Tuning a minibinder against a Salmonella pentapeptide repeat protein

The target, a pentapeptide repeat-containing protein from Salmonella enterica (possibly one domain of it): MNSADLSKILEEHKVWITSMRESGSRANLRDANLRDANLRGANLRDANLRGADLRGANLRDANLRDANLCGANLCGANLRGANLRDANLRDANLCGADLRGANLRDAN

The starting design, a 90-residue minibinder: MSEEERRFERYRRRAERKLERLAARGGVSPENAALIRAIIELIGRKYERLRASGRFSDENLREWFVDVVALVLQSAGSAESLRRIEAALQ

Computed backbone of the complex, before any changes:
Amino acid sequence: MNSADLSKILEEHKVWITSMRESGSRANLRDANLRDANLRGANLRDANLRGADLRGANLRDANLRDANLCGANLCGANLRGANLRDANLRDANLCGADLRGANLRDAN
Amino acid sequence: MSEEERRFERYRRRAERKLERLAARGGVSPENAALIRAIIELIGRKYERLRASGRFSDENLREWFVDVVALVLQSAGSAESLRRIEAALQ
Repeated sequence: MNSADLSKILEEHKVWITSMRESGSRANLRDANLRDANLRGANLRDANLRGADLRGANLRDANLRDANLCGANLCGANLRGANLRDANLRDANLCGADLRGANLRDAN
Repeated sequence: MSEEERRFERYRRRAERKLERLAARGGVSPENAALIRAIIELIGRKYERLRASGRFSDENLREWFVDVVALVLQSAGSAESLRRIEAALQ
């Protein structure tokens, strides 16, 4: 996935959060190729990342609260300071991920 | 004034203090700071409309408020981004 497509999805997601789900679109990144993507500080709350390839992605300080990361590949991802509260991490691959300072409260 | 209204006013004051601290360390232009102050007022008005609708719990609305304030402050360097947030609050 190229960075322009990702930016458009993230902009629509911001509108979806801000409008209290009345406009914009919830981020759908299911099965997306996000290897080495720069997602530092991104707001991905409630986003669909099921099966996404996030190997080596920069997710430092990202908001992933309530995100669906089921089956996502996070191998080697930078998740320092990320908010993963209530995220679905079932079957996710976290081998080599940096989780220092991440909030994992109620993640499964 | 109800307990929830008092709690919301505390959240609003906290947002304003965060903006003041950001401005004090040079992290936002005066023009964008003024736009952010106007946006915080719009967030408050939308909060009241959403609460009056009866469709959302107080907890959901507080979480929404926290998320939107964070998005606004992350966007402090971009008037374009701030105006998009402003439009979404209408």

The target site combines a helical stretch from Glu11 to Ser19, the loop residues Met20, Arg21 and Glu22, and a polar loop patch including Asn43, Arg45, Asn63 and Arg65. The binder meets it with helices 2, 3 and 4 and a loop. All structures and binding effects here are computed, not measured. Each variant makes one substitution in the parent sequence, meaning the best binder design so far.

Q: If E63I is made, would you expect a stronger or weaker binder?

A: Much weaker, by prediction. Binder Glu63, in helix 3, forms salt bridges with target Arg45 and Arg65. With isoleucine, the complex cannot be modelled reliably, probably because a hydrocarbon side chain offers these arginines no countercharge.

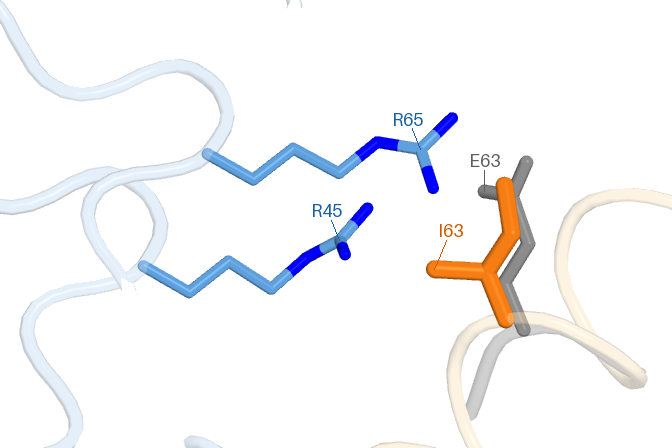
E63I, with the old side chain in gray, the new one in orange, and target Arg45 and Arg65 in blue. Dashes in these pictures mark polar contacts in a single prediction; a bond that most other predictions lack is treated as absent in the text.

Q: Does V68I weaken or strengthen predicted binding?

A: It weakens it greatly. Binder Val68, in helix 3, rests against target Thr18. Isoleucine adds only one carbon, yet no dependable binding arrangement emerges, which suggests there is little spare room here.

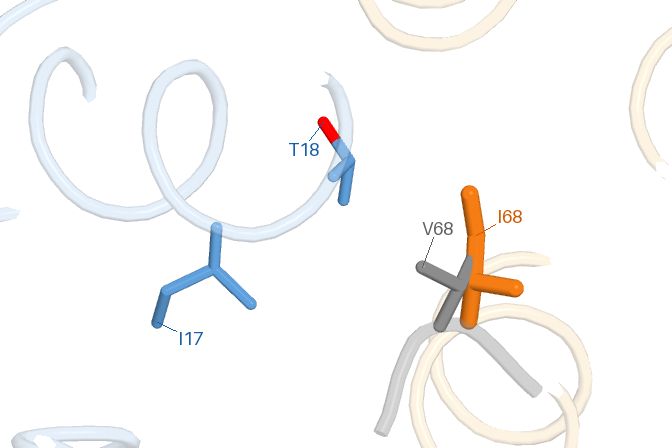
V68I beside target Ile17 and Thr18.

Q: I need predicted binding at least as good as the parent sequence's. Does W64Y clear that bar?

A: No, it falls far short. Binder Trp64, in helix 3, hydrogen-bonds to the backbone of target Ile17 and Thr18 and lies against Met20. The tyrosine variant cannot be placed with confidence. Its ring is smaller and its donor sits elsewhere, so it may be unable to do both jobs.

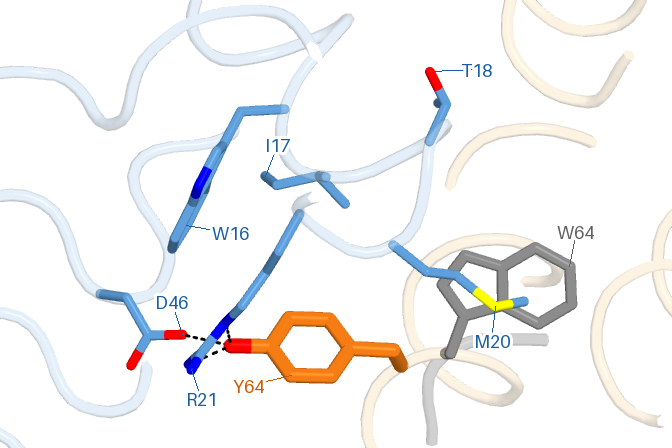
W64Y among target residues including Ile17, Thr18 and Met20.

Q: Is R84Y predicted to be a gain-of-affinity substitution?

A: No, predicted affinity drops sharply. Binder Arg84, in helix 4, makes a salt bridge with target Glu11. Tyrosine leaves the docking uncertain, and either the lost charge or the bulky ring could be responsible.

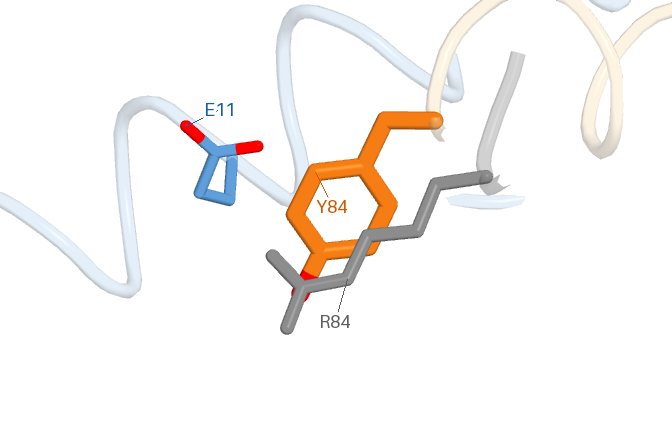
R84Y beside target Glu11.

Q: With F56K, would you expect a stronger or weaker binder?

A: The prediction is far weaker. Binder Phe56 reaches from a loop to target Met20, whose thioether suits an aromatic neighbor. Lysine yields no trustworthy complex, plausibly because it brings a charge to a nonpolar contact.

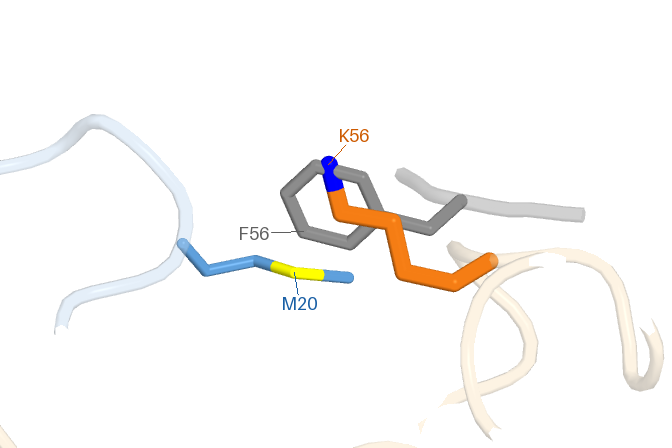
F56K next to target Met20.

Q: Does L71A weaken or strengthen modelled binding?

A: Neither; it is about steady. Binder Leu71, in helix 3, touches target Lys14, Ile17 and Asn43. Alanine makes no lasting contact, but binder Asp67 now leans on target Ile17, which may offset the loss. The parent sequence keeps leucine.

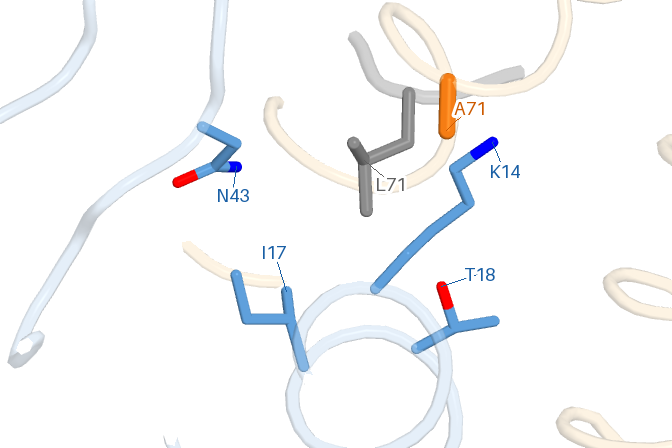
L71A with target Lys14, Ile17, Thr18 and Asn43.

Q: Does the D67N variant at least match the parent sequence in predicted binding?

A: No, it misses by a wide margin. Binder Asp67, in helix 3, sits against target Arg45 and forms a salt bridge with it. Asparagine is similar in size but neutral and gives no reliable complex, so the charge probably matters.

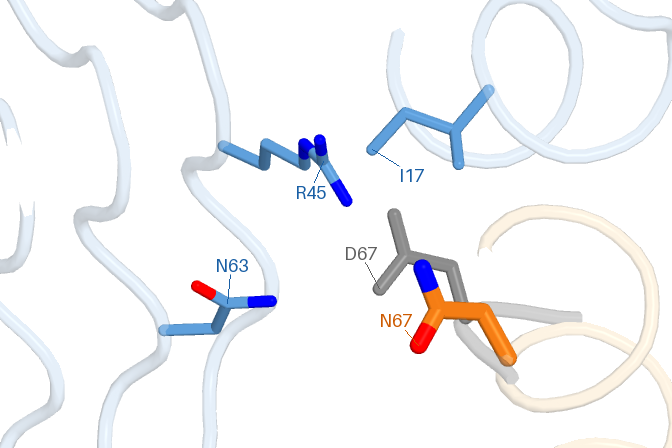
D67N near target Ile17, Arg45 and Asn63.

Q: Does L50F bring a gain in computed affinity?

A: No, it brings a large loss. Binder Leu50, in helix 2, contacts target Met20. Phenylalanine is also hydrophobic, but the binder's placement becomes uncertain. The broad ring may crowd a spot shared with binder Phe56 and Trp64.

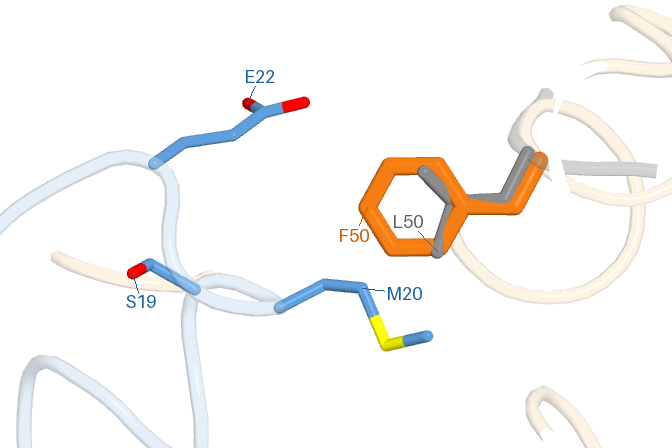
L50F with target Ser19, Met20 and Glu22.

Q: If R55N is made, is the modelled binder stronger or weaker?

A: Neither; it is comparable to before. Binder Arg55, in a loop, pairs with target Glu22, whereas asparagine has no persistent contact. That salt bridge appears dispensable. The starting design remains the parent sequence.

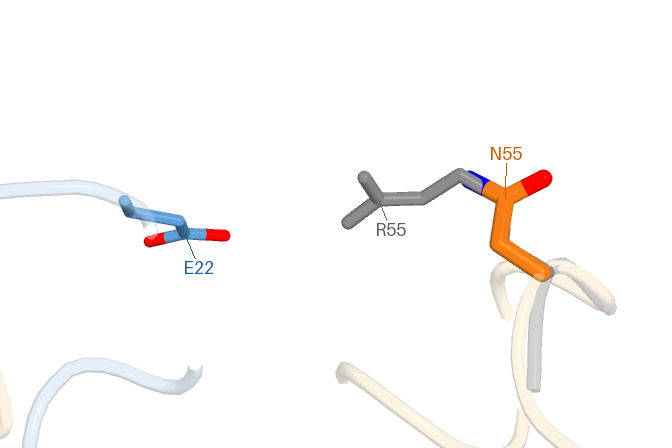
R55N with target Glu22.

Q: Does L71I weaken or strengthen predicted binding?

A: It strengthens it greatly, and this variant becomes the parent sequence. Isoleucine touches target Lys14, Ile17 and Asn43, just as leucine does. Elsewhere, binder Ser81 gains a hydrogen bond to target Glu11 and binder Ala88 meets target Ser19, while binder Lys46 loses its salt bridge to target Glu22.

The local contacts do not explain the gain. Since alanine does about as well as leucine, the benefit may come from isoleucine's branching near the backbone, which could alter how the helices settle.

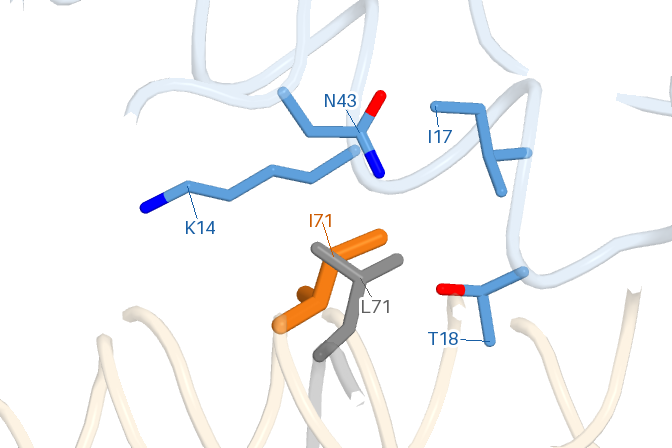
L71I among target Lys14, Ile17, Thr18 and Asn43.

Q: The bar is now the new parent sequence's predicted binding. Does R84E clear it?

A: No, it falls short. Binder Arg84 now only grazes target Glu11 and Val15, but glutamate puts a negative charge near Glu11, where repulsion is likely. Binder Ser81 loses its bond to that residue, and binder Ala88 leaves target Ser19, although binder Lys46 regains its bridge to target Glu22.

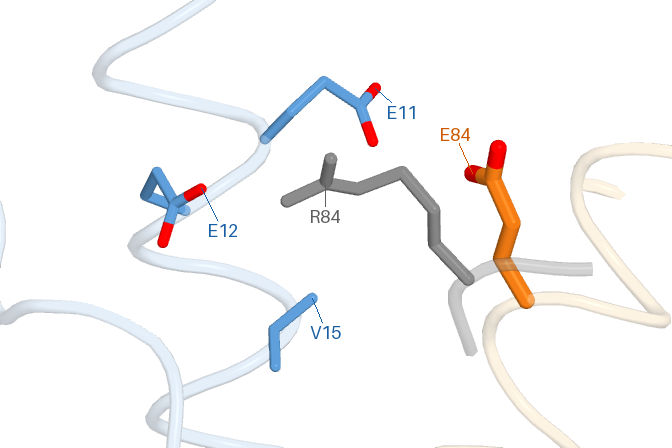
R84E near target Glu11, Glu12 and Val15.

Q: With binder Ile71 in place, is W64Y predicted to gain affinity?

A: No, predicted affinity falls steeply. Tyrosine keeps the contact with target Met20 but lacks tryptophan's hydrogen bonds to the Ile17 and Thr18 backbone. Target Thr18 picks up binder Ile71 and Ile85 and loses binder Leu89, while binder Lys46 leaves target Ser19. A large loss in both backgrounds suggests that the backbone bonds help anchor the binder.

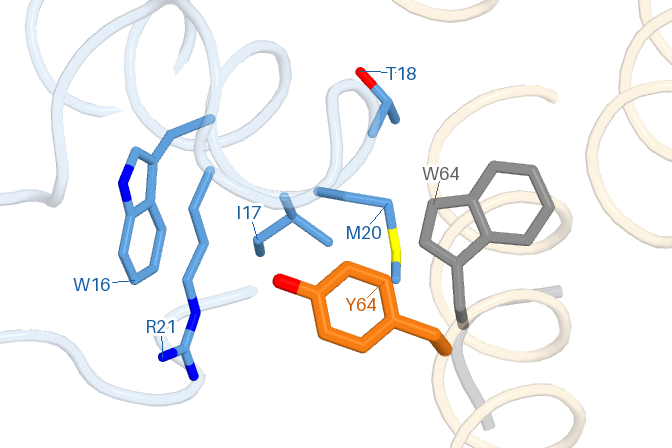
W64Y with target residues including Ile17, Thr18 and Met20.

Q: Would you expect A88L to give a stronger or weaker binder?

A: Weaker, as modelled. Binder Ala88, in helix 4, nestles against target Thr18 and Ser19, whereas leucine touches Val15 and Thr18. Binder Glu63 adds packing against target Arg45, but binder Ser81 loses its bond to target Glu11. The larger side chain may nudge helix 4 out of position.

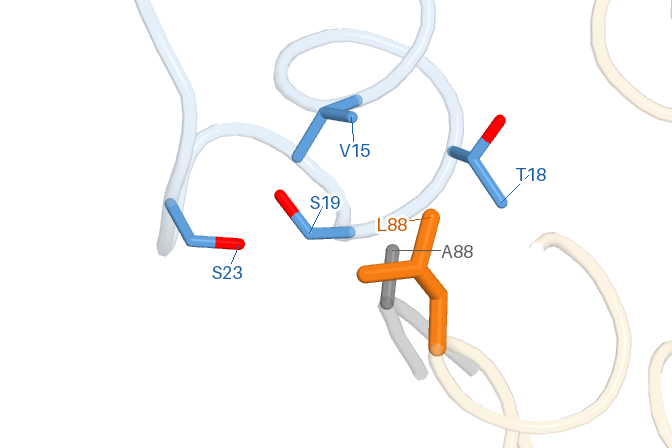
A88L beside target Val15, Thr18, Ser19 and Ser23.

Q: Does D67L weaken or strengthen computed binding?

A: It weakens it severely. In this parent sequence, binder Asp67 has a salt bridge to target Arg45 and a hydrogen bond to target Asn63. Leucine trades both for contact with target Ile17. Together with D67N, this points to a need for negative charge.

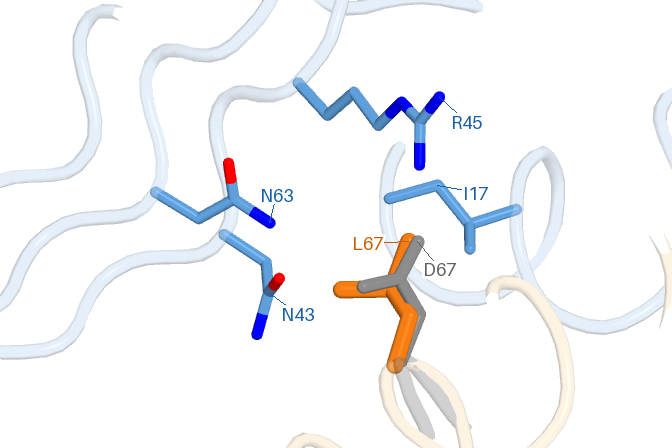
D67L with target Ile17, Asn43, Arg45 and Asn63.

Q: I need to keep at least the parent sequence's predicted affinity. Does K46L manage that?

A: No, it falls far below. Binder Lys46, in helix 2, lies against target Ser19, while leucine merely brushes Thr18. Added packing of binder Glu63 against target Arg45, and of binder Asp67 against target Ile17, does not compensate. Lysine's reach and charge may better suit this polar edge.

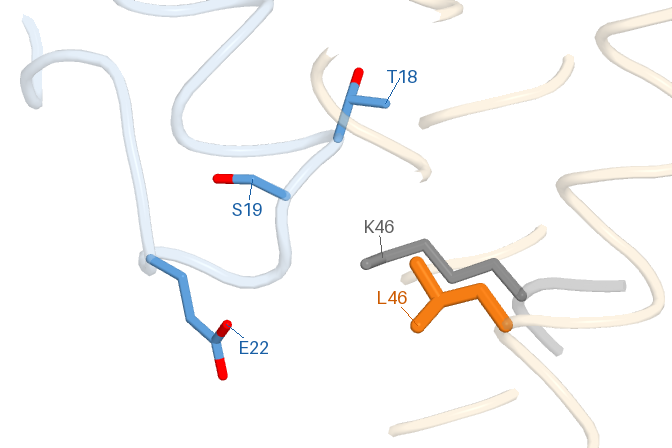
K46L near target Thr18, Ser19 and Glu22.

Q: Is I71D a gain-of-affinity substitution in the predictions?

A: No, it greatly reduces predicted affinity. Binder Ile71 fits against target Lys14, Ile17 and Asn43, but aspartate only skims Lys14 and Thr18. Binder Ser81 loses its bond to target Glu11, though binder Lys46 pairs with target Glu22 and binder Glu63 presses against target Arg65. Because alanine is tolerated in place of leucine, the cost probably includes putting a charge beside nonpolar target Ile17, as well as losing isoleucine's fit.

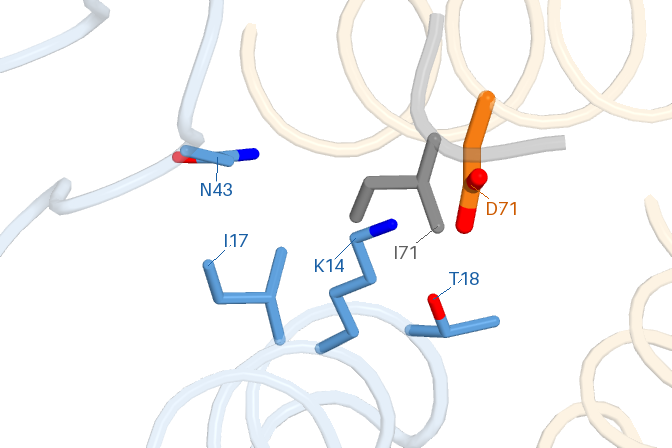
I71D with target Lys14, Ile17, Thr18 and Asn43.

Q: If L61P is made, would you predict a stronger or weaker binder?

A: Predicted binding is weaker. Binder Leu61 makes glancing contact with target Met20, and proline makes none that persists. Binder Glu59 now touches target Met20 and pairs with target Arg45, while binder Glu63 swaps that arginine for target Arg85. Proline lacks a backbone NH and may distort the start of helix 3.

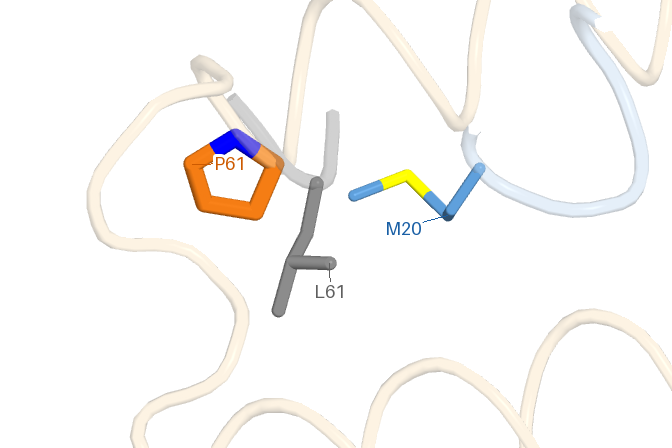
L61P with target Met20.

Q: Does N60R weaken or strengthen predicted binding?

A: It strengthens it, and the substitution is kept. Binder Asn60, in helix 3, has no consistent target contact. Arginine lies close to target Arg21, where like charges would ordinarily repel, so the contacts do not explain the improvement.

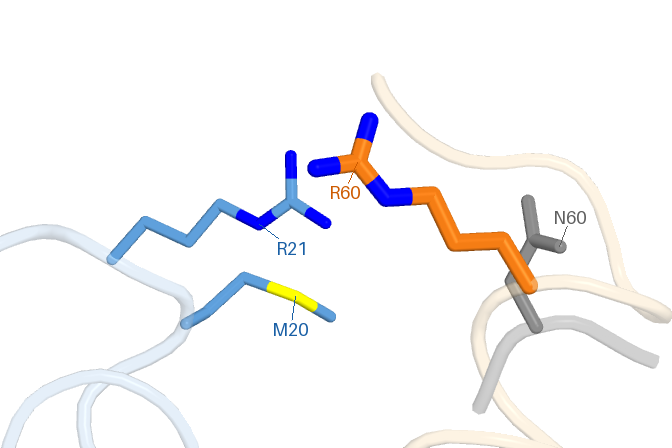
N60R near target Met20 and Arg21.

The best design overall carries L71I and N60R. Its interface is modelled with confidence, and it is predicted to bind far better than the starting design.

Its sequence: MSEEERRFERYRRRAERKLERLAARGGVSPENAALIRAIIELIGRKYERLRASGRFSDERLREWFVDVVAIVLQSAGSAESLRRIEAALQ

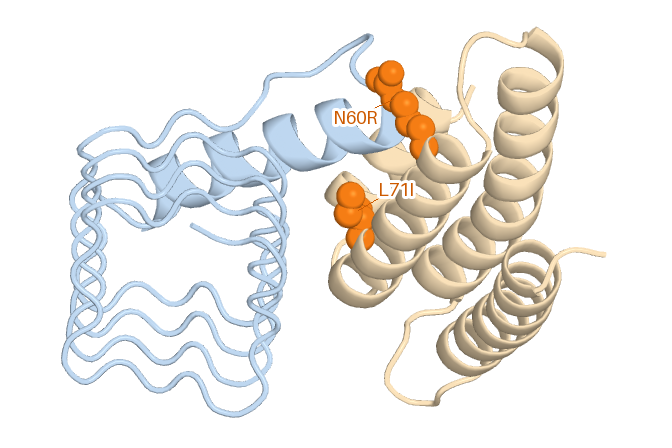
The whole final complex, with the target in pale blue, the binder in pale orange, and the side chains changed by N60R and L71I as orange spheres.

For this target, the predictions favor an interface built around binder helix 3. They favor acidic side chains at 63 and 67 facing the target's Arg45 and Arg65 patch, tryptophan at 64 to bond to the target backbone, and valine at 68 against target Thr18. At 71, facing target Lys14, Ile17 and Asn43, isoleucine does best of the residues tried. Arginine is preferred to asparagine at 60, for reasons that remain unclear.

Around that core, they favor binder Leu50 and Phe56 near target Met20, binder Lys46 and a small Ala88 by target Ser19, and binder Arg84 near target Glu11 and Glu12, the latter being its salt-bridge partner in the final model. Binder Arg55 appears replaceable. The predictions argue against neutralizing the acids at 63 and 67, adding bulk at 50, 68 or 88, and placing leucine at 46, lysine at 56, proline at 61, tyrosine at 64 or 84, or an acid at 71 or 84.